The surface our binder covered was a stretch of beta strands with exposed aromatic side chains, bordered by loops bearing both greasy and charged residues. It belonged to a glyoxalase-like domain-containing protein from Actinomycetes.

The target sequence: MKGAFVLANNPGLYRQIEAVLVPAGGRTAADQTVQVEDKSGFLFTVFGVIGPEHDLRAAPTDVRGDVSGLDQSTATACWVECRSEALFVRWVRAIASRRPDPTWVLDGDGVLWSADSLDASGLVL

The starting minibinder, 67 residues long: SAERQRILKAAIAFLEDPFNRMKSAGFKSDDMTEEAHEELIAKLRARPPKSKREFLRLYRDFYEARQ

The predicted pose of the binder on its target:
Amino acid sequence: MKGAFVLANNPGLYRQIEAVLVPAGGRTAADQTVQVEDKSGFLFTVFGVIGPEHDLRAAPTDVRGDVSGLDQSTATACWVECRSEALFVRWVRAIASRRPDPTWVLDGDGVLWSADSLDASGLVL
Amino acid sequence: SAERQRILKAAIAFLEDPFNRMKSAGFKSDDMTEEAHEELIAKLRARPPKSKREFLRLYRDFYEARQ
Repeated sequence: MKGAFVLANNPGLYRQIEAVLVPAGGRTAADQTVQVEDKSGFLFTVFGVIGPEHDLRAAPTDVRGDVSGLDQSTATACWVECRSEALFVRWVRAIASRRPDPTWVLDGDGVLWSADSLDASGLVL
Repeated sequence: SAERQRILKAAIAFLEDPFNRMKSAGFKSDDMTEEAHEELIAKLRARPPKSKREFLRLYRDFYEARQ
């Protein structure tokens, strides 16, 4: 499964993501899961609970944009399964624009991005 | 290697939790078949990753190769 972590300092992150995706046609399941499909059939699936027992966030290898506000030790994380970098960037930017606090991404190559610096050509899912 | 076993345990939980949620919900996935899921877990048990970064790279490469 290709994907990345979406991070915030807000424990309500999953609920905030769900609130953006459901009006756009996202389908929900129990246990903090939401999936939306684009017109090409690409999926954007968010899993809200990344507990310490399955927290596989690696320390970042590089940084893009302003990440100074992130407290990685206490940040809330959602795992996102998404094969399309363009779809991922579009949804994360939309999510970030609707959230009151900063949104960050830790990608599959360990690069930590601010949401407003996401670049589909550099992002590794 | 207590660290390798800790990483392995977390990796298996990380794979099983989304897999079970998707299966229970009837959600489709671009990659995740039961056969792929079982194969990846078997590979991880045979050679536990030494770090979270190594796990995430193996995970990404596994599904990339199956496209």

Every structure and binding verdict here came from computation, with nothing measured experimentally.

In the starting model, the binder's first helix lay across target Phe47, Leu56 and Trp79. The following loop reached target Gln35 and Arg83, and the third helix met target Met1 and Leu56. This design was our current lead.

Step one, Arg21Glu, made for a far worse predicted binder. The arginine had formed a salt bridge with target Asp31, hydrogen-bonded to the nearby backbone and rested against target Phe47. With glutamate, no reliable binding arrangement emerged, plausibly because one acid now faced another.

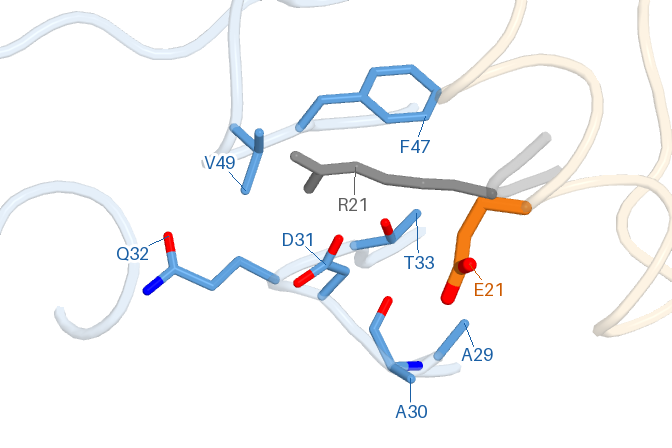
Arg21Glu near target Asp31, Gln32 and Phe47, with the old side chain gray, the new one orange and target residues blue. Each close-up shows one of several predicted models, with close polar atoms joined by dashes; the text follows the consensus of the predictions, so the two can differ.

Step two was Met22Leu, and the computed verdict was a severely impaired binder. Methionine had lain against target Thr45 and Phe47, whereas the variant could not be placed with confidence. Perhaps branched leucine fitted poorly among the neighbors it had in this design.

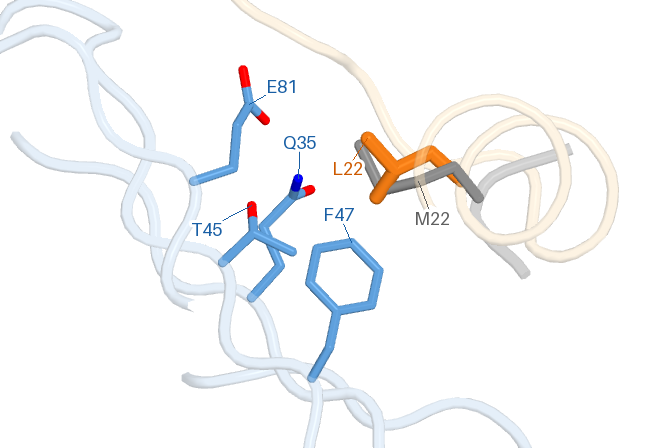
Met22Leu near target Gln35, Thr45, Phe47 and Glu81.

Carrying Phe14Met, the step three design was predicted to bind more weakly than the current lead. The ring had touched target Phe5, Leu56 and Trp79. Methionine lost Phe5, and binder Asp17 lost its hydrogen bond to target His54. A flexible chain probably filled this hydrophobic patch less well than a ring.

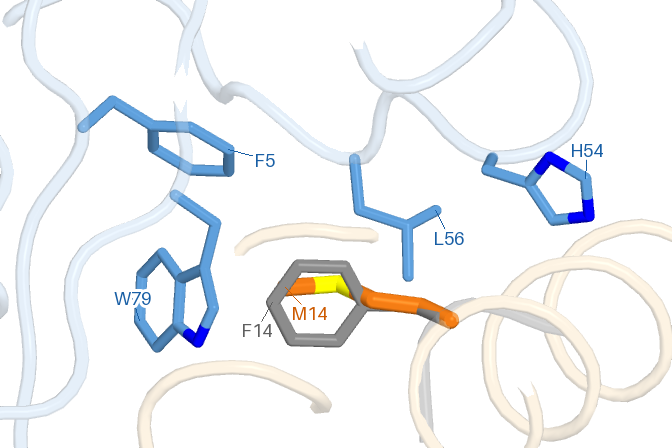
Phe14Met among target Phe5, His54, Leu56 and Trp79.

In step four, Phe27Tyr gave a much worse binder in the prediction. This loop phenylalanine had nestled against target strand residues 27 to 29 and 33 to 35. One added hydroxyl left no convincing complex, suggesting that the site had little room or little tolerance for polarity.

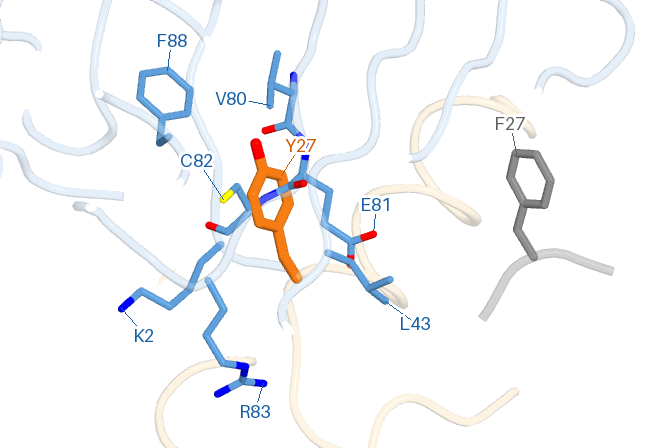
Phe27Tyr, overlaid on the earlier design's pose, with target Leu43, Glu81 and Arg83.

For step five, Ala10Lys, the modelled verdict was an equivalent binder. Lysine kept alanine's contact with target Leu56 and added a hydrogen bond to the backbone of target Pro52, while binder Tyr59 lost its bond to target Met1. Gain and loss may have cancelled, and the mutation was not kept.

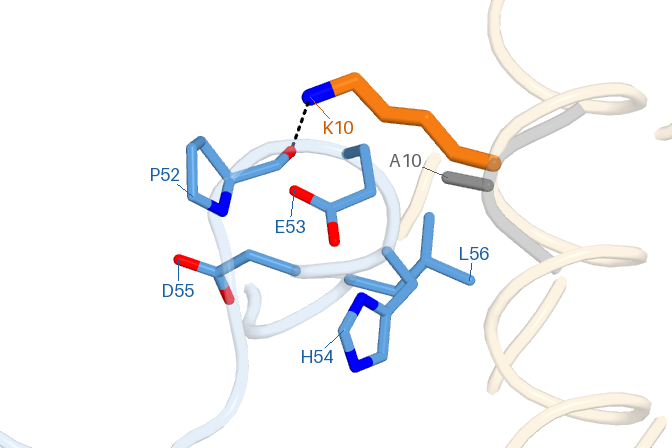
Ala10Lys beside the target loop from Pro52 to Leu56.

With Phe27Ser, in step six, expected binding fell far below the current lead's. Again the binder found no dependable placement. Small, polar serine presumably could not replace the broad nonpolar face that phenylalanine had laid on the target strands.

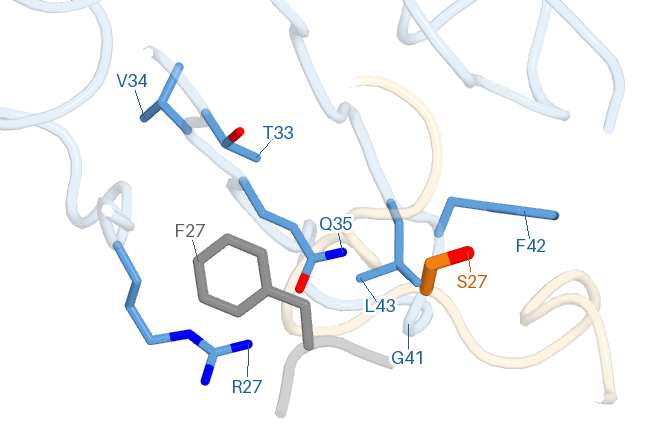
Phe27Ser, overlaid on the earlier design's pose, with target Arg27, Val34 and Gln35.

Step seven, Arg53Leu+Tyr63Phe+Gln67Arg, left predicted binding about unchanged. Leucine exchanged a hydrogen bond to the backbone of target Ala59 for contact with Ala58, and phenylalanine still met target Met1. The new arginine lost glutamine's contact with target Arg83 and sat near the like charge of target Lys2. Binder Arg57 gained a salt bridge to target Asp109 as binder Arg21 lost its own. After this apparently even trade, the starting design stayed.

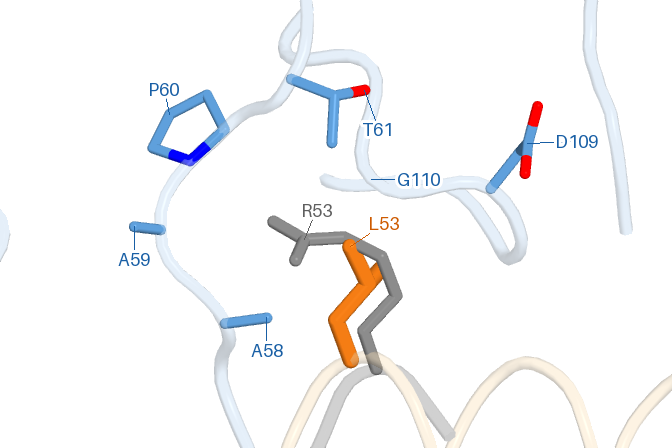
Arg53Leu near target Ala58, Ala59, Thr61 and Asp109.

Step eight was Phe14Tyr+Pro18Val+Arg53Ala, with a computed verdict of roughly equal binding. Tyrosine lost target Phe5 but reached His54 and hydrogen-bonded to Trp79. Valine retained proline's contact with target Phe47, and alanine, lacking arginine's reach, only grazed target Ala58. The set was not adopted, though it suggested that another ring could serve at binder position 14.

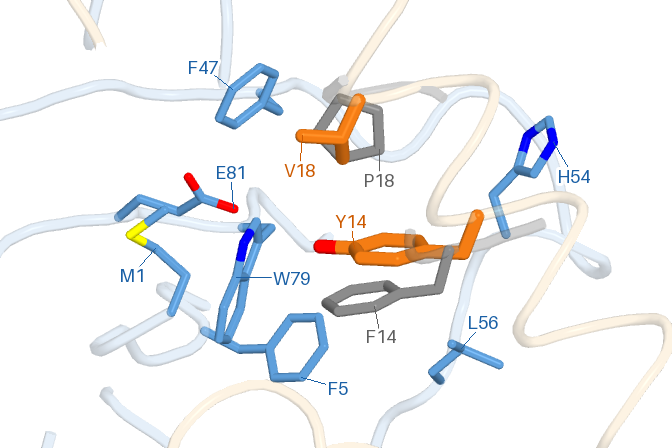
Phe14Tyr+Pro18Val with target Phe5, Phe47, His54 and Trp79.

Carrying Asp30Tyr+Met32Phe+Tyr59Gln, the step nine design was predicted to bind more strongly than the current lead, and replaced it. Aspartate had touched only target Arg83, whereas tyrosine also lay along Leu43, Glu81 and Cys82 and hydrogen-bonded to the Leu43 backbone. Phenylalanine kept target Met1 and added Glu81. Glutamine preserved the hydrogen bond to target Met1 but gave up Trp79. Fuller packing by the loop was a likely explanation, although no mutation was tested alone.

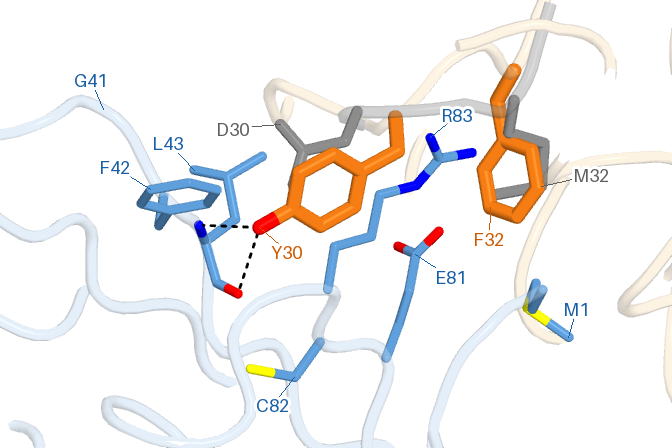
Asp30Tyr+Met32Phe with target Met1, Leu43, Glu81 and Arg83.

Step ten, Met22Lys, made for a far poorer modelled binder. The contacts with target Thr45 and Phe47 gave way to an uncertain complex, probably because burying a charge on that largely nonpolar spot was costly.

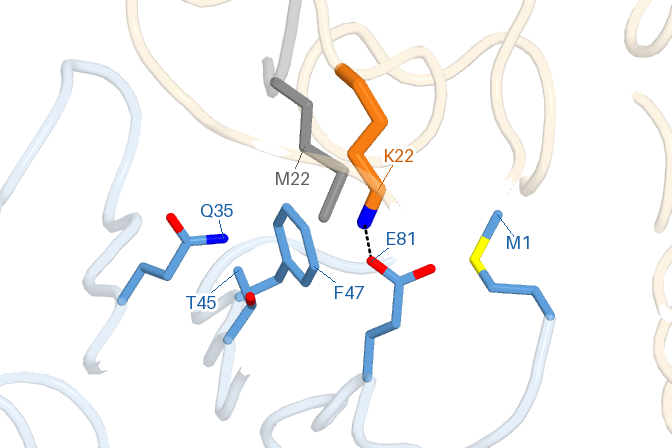
Met22Lys near target Gln35, Thr45 and Phe47.

Step eleven returned to Phe14Met, and the predicted verdict was an impaired binder. In the current lead the ring also reached target Met1. Methionine lost that contact while keeping target Phe5, Leu56 and Trp79, and binder Tyr30 lost its hydrogen bond to target Leu43. In both backgrounds, then, methionine covered less of the patch.

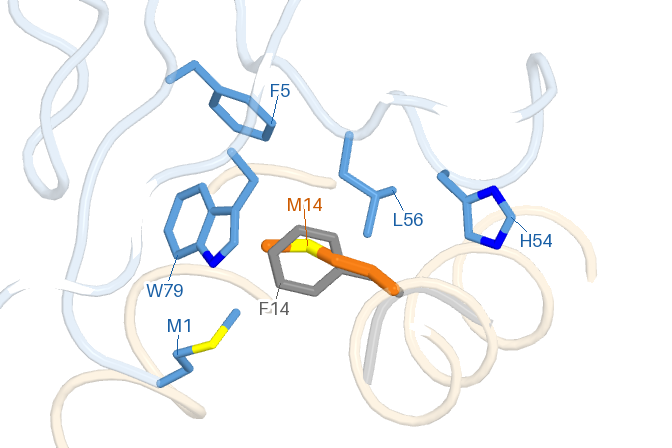
Phe14Met among target Met1, Phe5, Leu56 and Trp79.

With Ala10Ser+Phe14Val+Phe32Ile, step twelve was expected to bind less well than the current lead. Serine added contact with target Glu53 and isoleucine with target Phe47, while valine lost target Met1 and Phe5 and picked up His54. Losing the ring at position 14 was a plausible cause, but the other mutations could have contributed.

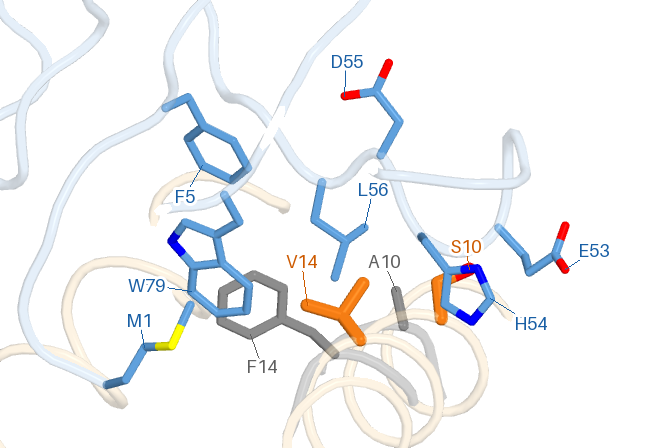
Ala10Ser+Phe14Val with target Phe5, Glu53, Leu56 and Trp79.

In step thirteen, Ala11Leu produced a worse predicted binder. Alanine had only brushed target Leu56, and leucine found no lasting partner. Meanwhile binder Ala10 lost target Leu56, binder Phe32 lost target Glu81, and binder Tyr63 lost its backbone hydrogen bond to target Arg83. The extra bulk may have shifted how the binder sat.

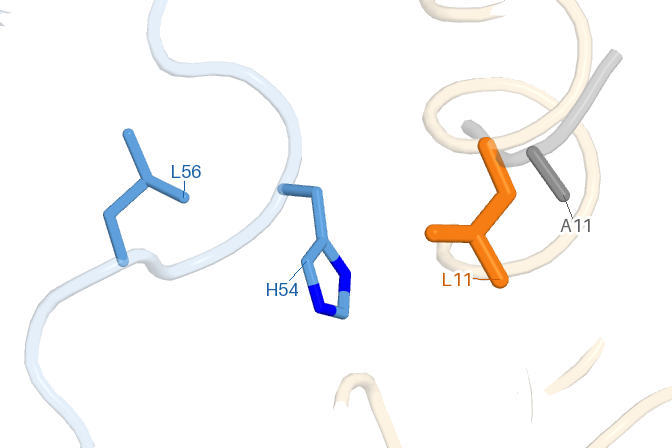
Ala11Leu near target His54 and Leu56.

Step fourteen was Ala11Leu+Phe32Tyr, and the computed verdict was a greatly impaired binder. Leucine merely skimmed target His54, and tyrosine kept target Met1 but lost Glu81. Binder Ala10 and Phe14 both came away from target Leu56, and Phe14 from target Met1 too. Since the drop exceeded that for Ala11Leu alone, the hydroxyl apparently added harm in this setting.

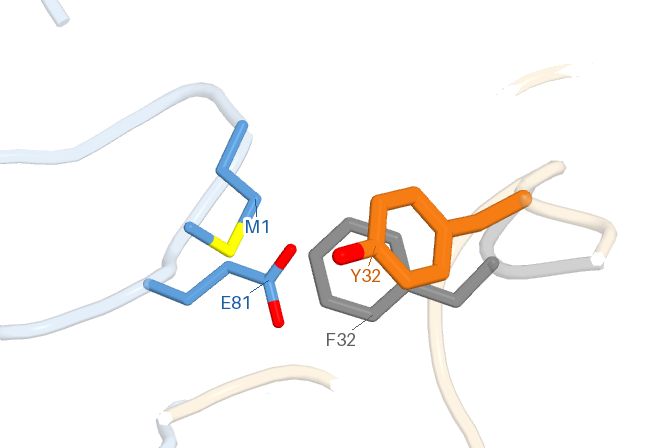
Phe32Tyr beside target Met1 and Glu81.

Carrying Pro18Ile, the step fifteen design was a stronger predicted binder and became the current lead. Proline had touched target Met1 and Phe47, and isoleucine held both while extending to Trp79. This mutation came alone, so it earned the credit, most likely because a larger hydrophobic side chain filled the space better.

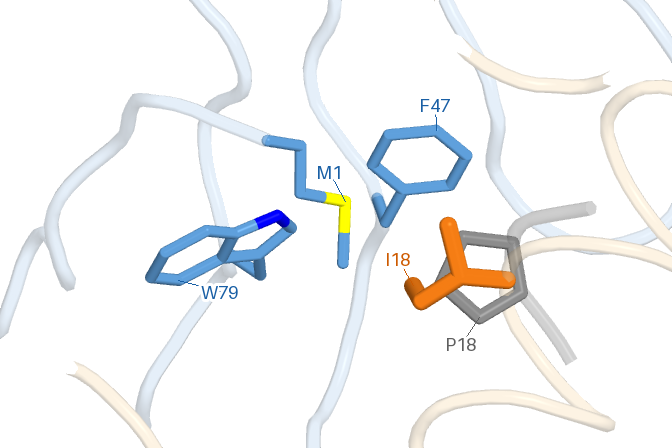
Pro18Ile with target Met1, Phe47 and Trp79.

Step sixteen, Arg21Lys+Met22Leu, made for a better modelled binder and was kept. Lysine stayed against target Asp31 and Phe47 and retained the hydrogen bond to the Asp31 backbone, though arginine's bonds to target Gln32 and Gly48 went. Leucine met target Phe47 as methionine had, and binder Phe14 gained target Ile50. These contacts did not fully explain the gain. Remember that Met22Leu alone had fared very badly in the starting design, so its effect seemed to depend on the lysine, the earlier mutations, or both.

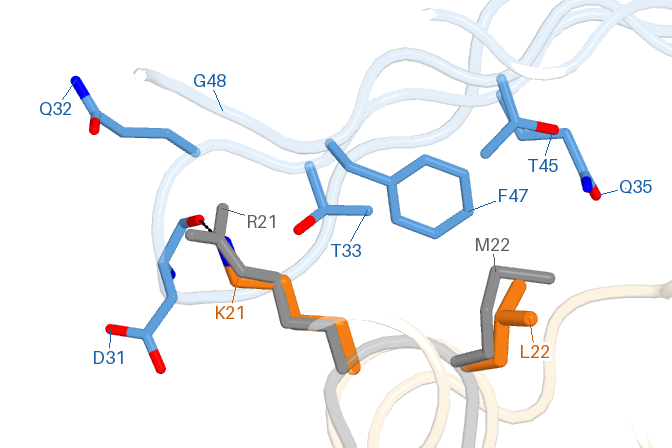
Arg21Lys+Met22Leu with target Asp31, Gln32, Thr45 and Phe47.

That design was the best overall. It carried Pro18Ile+Arg21Lys+Met22Leu+Asp30Tyr+Met32Phe+Tyr59Gln and was predicted to bind far better than the start, with a confidently modelled interface.

Its sequence: SAERQRILKAAIAFLEDIFNKLKSAGFKSYDFTEEAHEELIAKLRARPPKSKREFLRLQRDFYEARQ

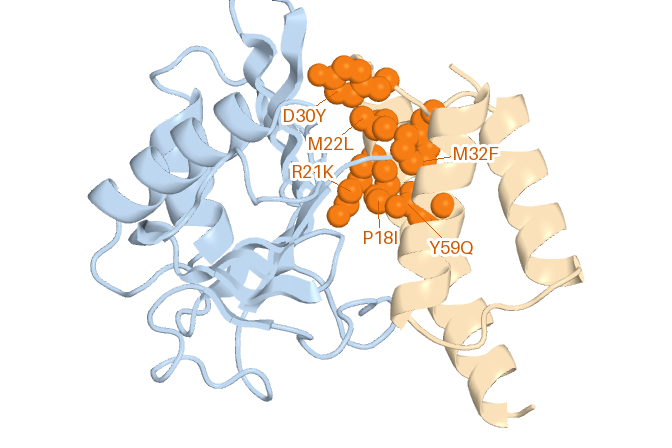
The final complex, with the target pale blue, the binder pale orange and side chains that differ from the start as orange spheres.

So what did this target want? On the binder's first helix, the predictions favored an aromatic ring at 14 against target Leu56 and Trp79, isoleucine at 18, and a positive side chain at 21 near target Asp31. Position 22 suited a hydrophobic residue over target Phe47, with methionine or leucine depending on context. In the loop, they favored phenylalanine at 27 and, as a set with glutamine at 59, tyrosine at 30 and phenylalanine at 32. Binder positions 10 and 53 looked more forgiving.

The predictions argued against an acid at 21, lysine at 22, losing the ring at 14, tyrosine or serine at 27, and extra bulk at 11, especially alongside tyrosine at 32.